The target was a helix-turn-helix domain-containing protein from Sphingomonadales.

Target sequence: MPPRSGHPLHEANLPEPISMRINDACRFTGISRSTLYLLIASGDIEIIKLGASTLVVTESLRRFVNEKRRRAS

Starting nanobody, numbered sequentially along the chain: QVQLVESGGGLVQAGGSLRLSCAASGSIFGRYTIGWYRQAPGKERELVAAILPDGSTGYADSVKGRFTISRDNAKNTVYLQMNSLKPEDTAVYYCNFRRIPMLEVDSRREQYWGKGTPVTVSS

A model of the two together, with the target as the first chain:
Amino acid sequence: MPPRSGHPLHEANLPEPISMRINDACRFTGISRSTLYLLIASGDIEIIKLGASTLVVTESLRRFVNEKRRRAS
Amino acid sequence: QVQLVESGGGLVQAGGSLRLSCAASGSIFGRYTIGWYRQAPGKERELVAAILPDGSTGYADSVKGRFTISRDNAKNTVYLQMNSLKPEDTAVYYCNFRRIPMLEVDSRREQYWGKGTPVTVSS
Repeated sequence: MPPRSGHPLHEANLPEPISMRINDACRFTGISRSTLYLLIASGDIEIIKLGASTLVVTESLRRFVNEKRRRAS
Repeated sequence: QVQLVESGGGLVQAGGSLRLSCAASGSIFGRYTIGWYRQAPGKERELVAAILPDGSTGYADSVKGRFTISRDNAKNTVYLQMNSLKPEDTAVYYCNFRRIPMLEVDSRREQYWGKGTPVTVSS
């Protein structure tokens, strides 16, 4: 794909990841690993199974946090 | 189709222990998360412990360090070991099997609940 401006994409312009590993989801949200597993079990946070790997859907994390923000406002 | 039967509840003094069992009928594979919920009178049902198909576990802060969830896949049975019980643990305990939500593959909210087993912790 040719560069649009003759300038390589900078790190700030990279698209957000579609999914992330459990440890990264904890870092991304500040939610403890144990609590994240509860939220997955309750269905509040969505995952993808890819072979043996468990990946957390980024959009579900944002949706969960945004709903908590809306309720607090 | 899965049916769930809890057992092991009862009356116990504070500081005591109980072990709850949840036996599942039918075939359950690694597509379900398994959780123990509890509901005290006048309160909403809360998830206190869960185990994922890969064996990862999660606990509510109120029970962490005192409760342990485990499973025996060969027997289709899940356990909740409850130690150092407190009067505030008094509730009806339910086991739940919930299909893992998966992006673009399966978004159904298929889940099964047991009938519940009462636990009373006296002071």

All structures and binding outcomes here were predicted computationally, and none was measured.

## Variant 1: T33S+G58S

Following T33S+G58S, the nanobody was predicted to bind worse than its parent, the starting design. In CDR1, Thr33 had rested against target Ala41 and hydrogen-bonded to its backbone, while Gly58 in CDR2 had grazed target Ser34, Tyr37 and Leu38. The variant could not be placed reliably, so contacts offered no explanation.

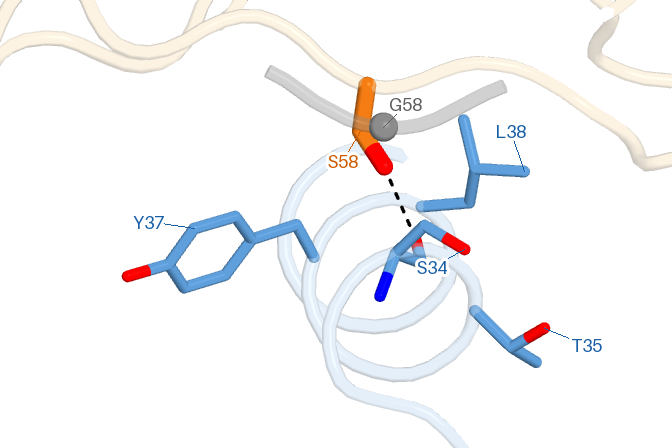
G58S near target Ser34, Tyr37 and Leu38, with the old residue gray, the new one orange and the target blue. In every panel, a dashed line is a polar contact in that particular model; the discussion ignores those that don't recur across predictions.

## Variant 2: Y59N+L103I

The binder bearing Y59N+L103I performed like the parent in the predictions, and neither swap was kept. Position 59 still hydrogen-bonded to target Ser34 through its backbone, which needs no particular side chain. In CDR3, Ile103 retained leucine's contact with target Ile48, adding packing on target Leu50 and a backbone bond to target Lys49 without net benefit.

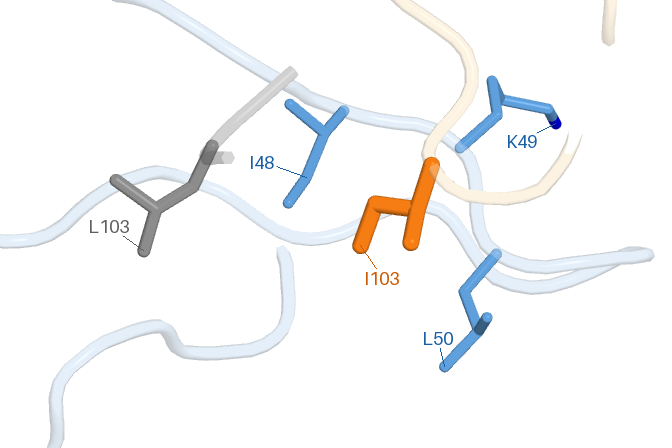
L103I beside target Ile48, Lys49 and Leu50, with the old binder overlaid on the new pose.

## Variant 3: T33V+R108P

T33V+R108P gave a binder expected to be on par with the parent, which stayed. Valine, shaped like threonine but lacking its hydroxyl, lost the hydrogen bond to target Ala41 while preserving the packing. Neither arginine nor proline at CDR3 position 108 touched the target consistently.

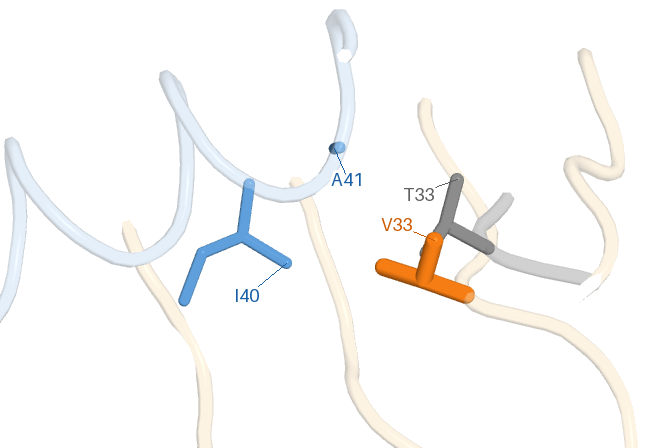
T33V beside target Ile40 and Ala41.

## Variant 4: S56T+I100V

After S56T+I100V, predicted binding fell below the parent's. Position 56 in CDR2 still met target Tyr37, and position 100 in CDR3 still met target Ile47. With the partners unchanged, the cause was unclear, though threonine's extra methyl or valine's shorter reach may have impaired the fit.

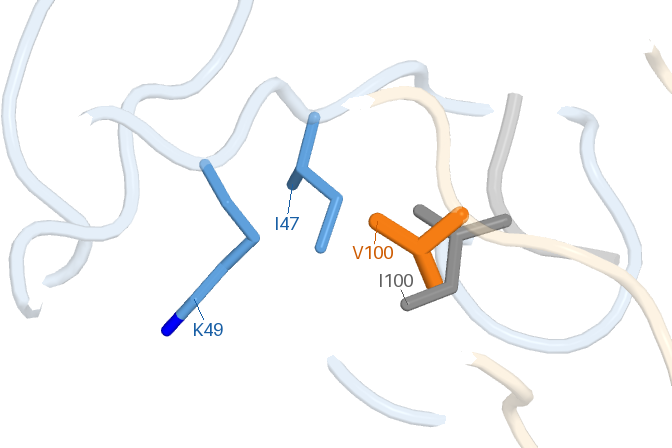
I100V beside target Ile47 and Lys49.

## Variant 5: T57Y+L103T

The T57Y+L103T variant roughly matched the parent's modelled binding and was set aside. Tyr57 in CDR2, like threonine before it, only brushed target Ser34 and Tyr37. The smaller, polar Thr103 gave up leucine's packing on target Ile48, suggesting that this contact was dispensable here.

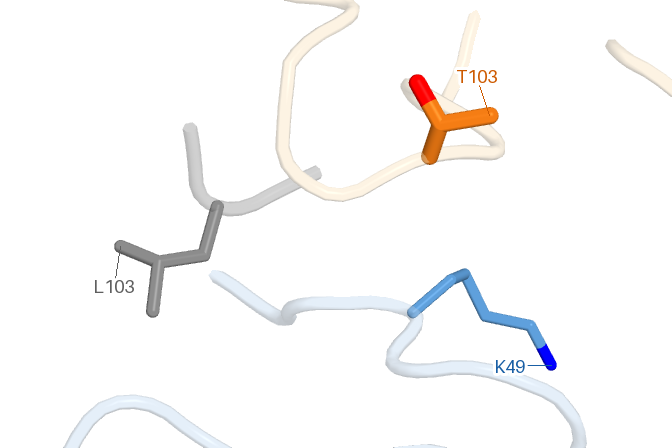
L103T near target Lys49, with the old binder overlaid on the new pose.

## Variant 6: Q111V

Q111V left expected affinity about level with the parent's and was not retained. Neither glutamine nor valine at this CDR3 position made lasting contact with the target.

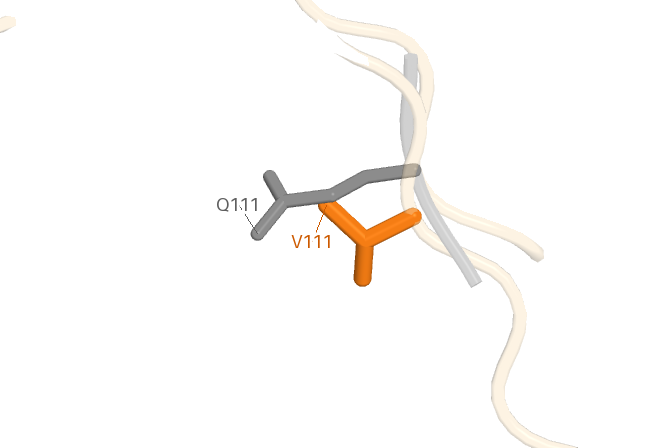
Q111V, with no target residue close enough to draw.

## Variant 7: T33V

With T33V alone, the target was predicted to be bound as well as by the parent, which again stayed. Val33 lost the hydrogen bond but lay against target Ile40 as well as Ala41, and binder Ala50 gained contact with target Leu38. Nonpolar packing may have offset the missing bond.

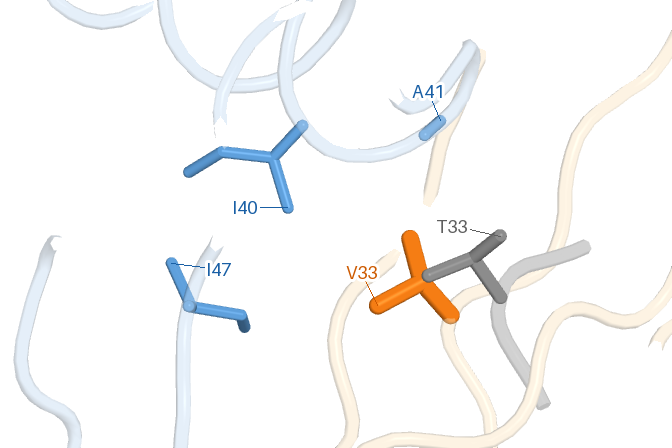
T33V among target Ile40, Ala41 and Ile47.

## Variant 8: T33I+S56F

The binder carrying T33I+S56F underperformed the parent in the predictions. Ile33 lost threonine's hydrogen bond but spanned target Ile40, Ala41 and Ile47, while Phe56 remained on target Tyr37. In CDR3, Arg98 stopped packing against target Ser42. Either larger side chain may have disturbed the seating against the target helix.

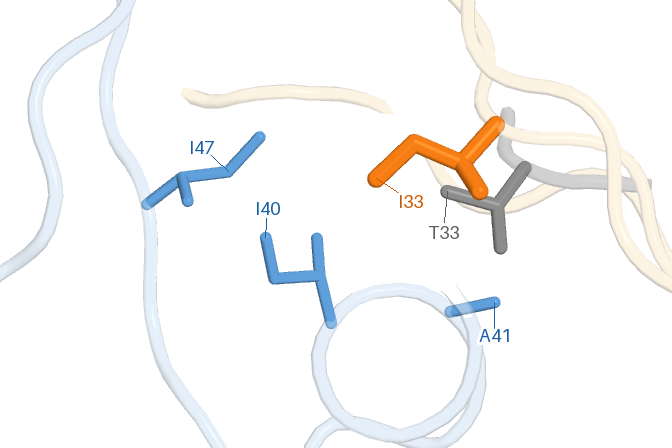
T33I among target Ile40, Ala41 and Ile47.

## Variant 9: T57S+M102E

T57S+M102E yielded a predicted better binder, which became the parent. Position 57 stayed peripheral, and Glu102 in CDR3 lay against target Lys49 as methionine had. A negative side chain plausibly suited that lysine, although no salt bridge appeared and neither swap was tested alone. Binder Ala50 and Ile100 also gained packing on target Leu38 and Ile48, respectively.

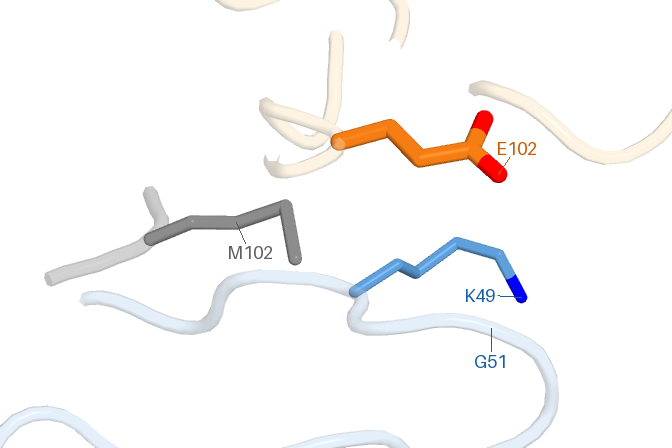
M102E near target Lys49 and Gly51, with the old binder overlaid on the new pose.

## Variant 10: S56V+E102W

Following S56V+E102W, computed binding was weaker than the new parent's. Val56 could not make the hydrogen bond that Ser56 offered target Tyr37 in this parent. Trp102 reached target Gly51 but removed the negative charge beside target Lys49, and the recently gained contacts of binder Ala50 and Ile100 disappeared. Losing either polar group could have mattered.

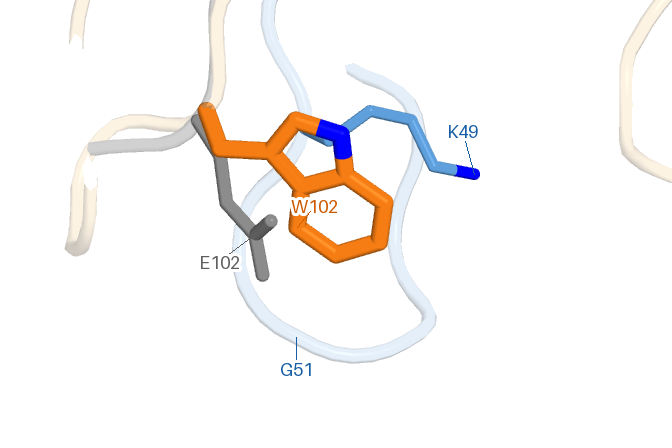
E102W beside target Lys49 and Gly51.

## Variant 11: S57T+I100V

The binder with S57T+I100V fell short of the parent in predicted binding. The restored Thr57 hardly met the target. Val100 kept isoleucine's contacts with target Ile47, Ile48 and Lys49, but binder Leu103 lost its packing on target Ile48. The shorter side chain may have shifted the loop, though the reversion could also have contributed.

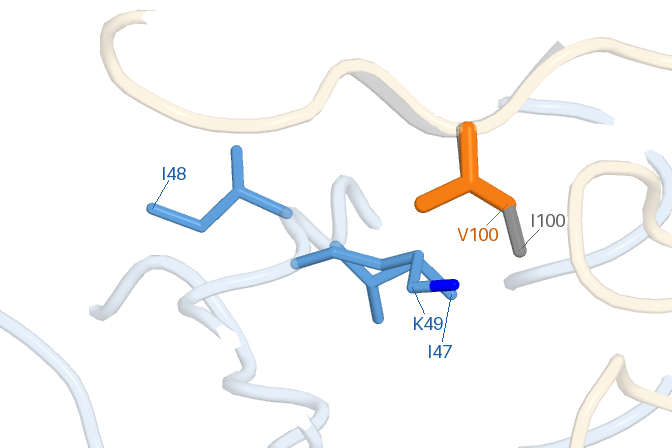
I100V beside target Ile47, Ile48 and Lys49.

## Variant 12: P53D

P53D produced a binder expected to surpass the parent, and it was carried forward. Pro53 in CDR2 had made no stable target contact, whereas Asp53 formed a salt bridge with target Lys49. Arg31 in CDR1 also settled against that lysine despite their shared positive charge. This lone swap was the clearest evidence that an acidic partner suited this site.

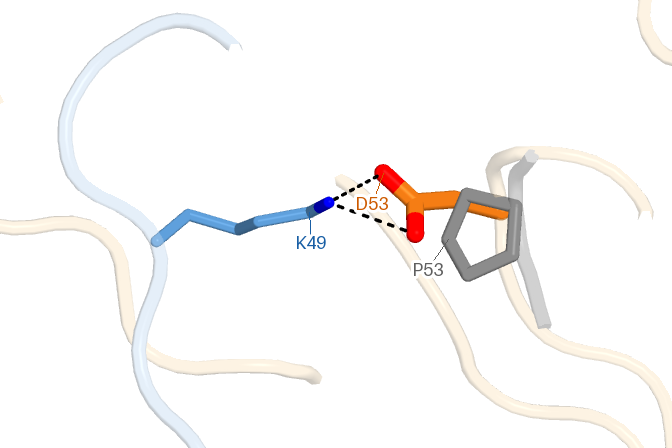
P53D beside target Lys49.

## Variant 13: S56W+G58D

After S56W+G58D, predicted binding was far worse than the parent's. Trp56 extended from target Tyr37 to target Arg33, and Asp58 hydrogen-bonded to target Ser34 and pressed on target Leu38, which glycine had only skimmed. Meanwhile, binder Ala50 lost its packing on that leucine and binder Tyr59 its bond to that serine. Added bulk, or a charge against a nonpolar side chain, probably cost more than the new contacts returned.

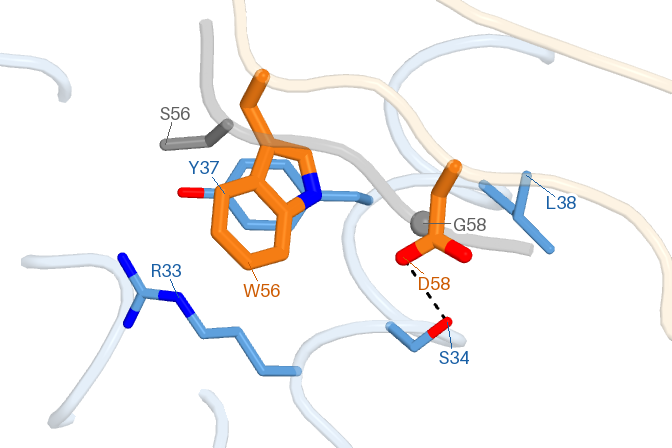
S56W+G58D beside target Arg33, Ser34, Tyr37 and Leu38.

## Variant 14: I34M+R108P

The binder bearing I34M+R108P outperformed the parent computationally and replaced it. Neither CDR1 position 34 nor CDR3 position 108 steadily contacted the target, before or after. Binder Arg31 gained a hydrogen bond to the backbone of target Gly51, while binder Ile100 lost contact with target Ile48. An indirect effect on loop shape was possible, but the contacts did not reveal which swap mattered.

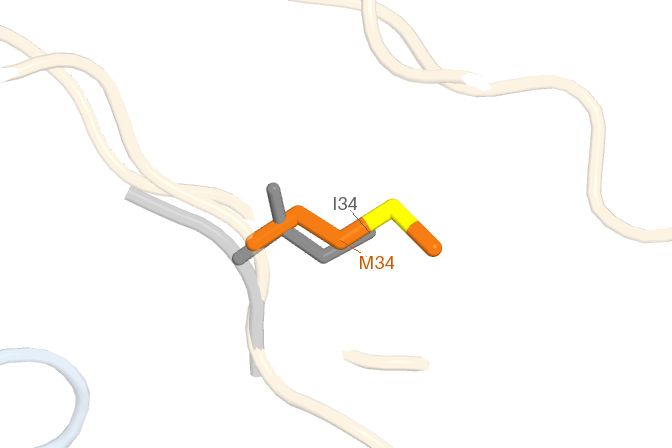
I34M, with no target residue near enough to show.

## Variant 15: G30S+M34Q

G30S+M34Q made a predicted poorer binder than the parent. Both CDR1 positions remained without steady target contacts, so the interface did not explain the decline. Replacing a flexible glycine, or putting polar glutamine at a usually inward-facing position, may have unsettled the loop.

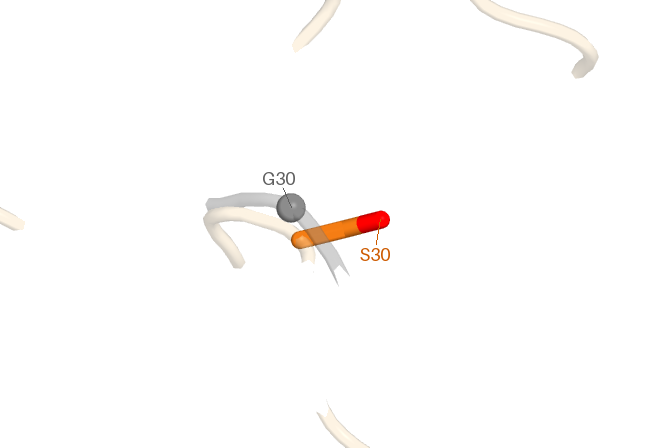
G30S, with no target residue close enough to appear.

## Variant 16: P101E+L103M

Following P101E+L103M, modelled binding was about equal to the parent's, and neither swap was adopted. Both CDR3 positions kept their backbone hydrogen bonds to target Lys49, and Met103 covered target Ile48 and Leu50 as leucine had. Glu101 added packing on target Ile48, and salt bridges joined binder Asp54 to target Lys49 and binder Arg109 to target Glu46, without a clear gain.

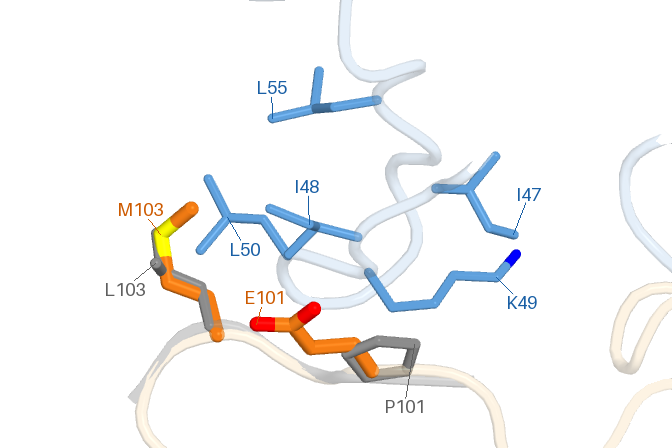
P101E+L103M along target Ile47, Ile48, Lys49 and Leu50.

## Variant 17: I100V+E102M

The I100V+E102M variant trailed the parent in predicted binding. Val100 still touched target Ile47 and Lys49, and Met102 still lay against that lysine. Reduced nonpolar bulk, the lost negative charge, or both may have outweighed gains such as a hydrogen bond from binder Glu104 to the backbone of target Gly51.

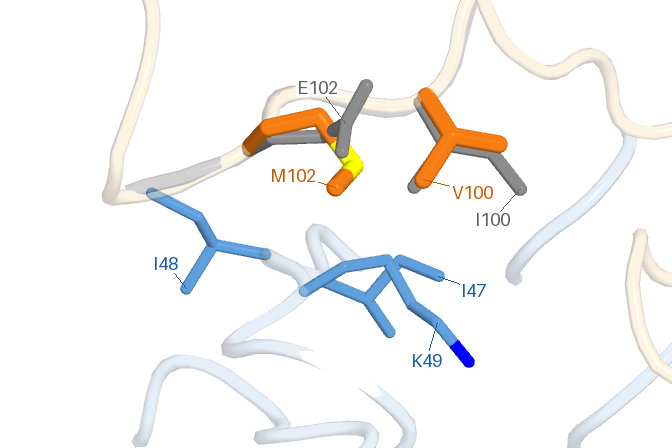
I100V+E102M beside target Ile47, Ile48 and Lys49.

## What the predictions favored

The best design was variant 14, which had accumulated I34M+P53D+T57S+M102E+R108P. It was predicted to bind far better than the start, with a confidently modelled interface.

Final sequence: QVQLVESGGGLVQAGGSLRLSCAASGSIFGRYTMGWYRQAPGKERELVAAILDDGSSGYADSVKGRFTISRDNAKNTVYLQMNSLKPEDTAVYYCNFRRIPELEVDSPREQYWGKGTPVTVSS

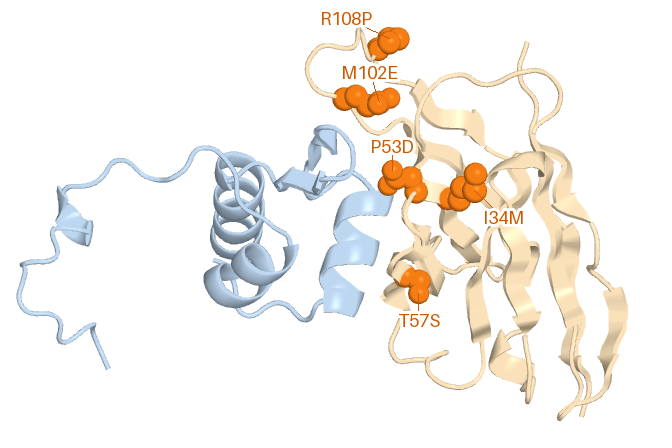
The final complex, with the target pale blue, the binder pale orange and side chains that differ from the start as orange spheres.

Along the target strand from Ile47 to Leu50, the predictions favored nonpolar packing and backbone pairing, with acidic side chains around target Lys49. Binder Asp53 supplied the salt bridge, Glu102 lay alongside, and Pro101 and Leu103 bonded backbone to backbone, while Arg31 reached target Gly51. Binder position 100 appeared to prefer isoleucine, whereas position 103 tolerated several side chains.

Against the target helix, the favored binder kept small Ser56 and Gly58. Its Leu52 and Ser56 met target Tyr37, its Leu47 and Ala50 met target Leu38, and its Tyr59 backbone bonded to target Ser34. Binder Arg98 held the backbone of target Ala41 and Ser42, and either threonine or valine served at binder position 33.

The changes to avoid in the binder were enlarging positions 56 or 58, shortening Ile100 and removing the charge at 102. Each was tested only alongside another swap, but every variant that made one was predicted to bind worse.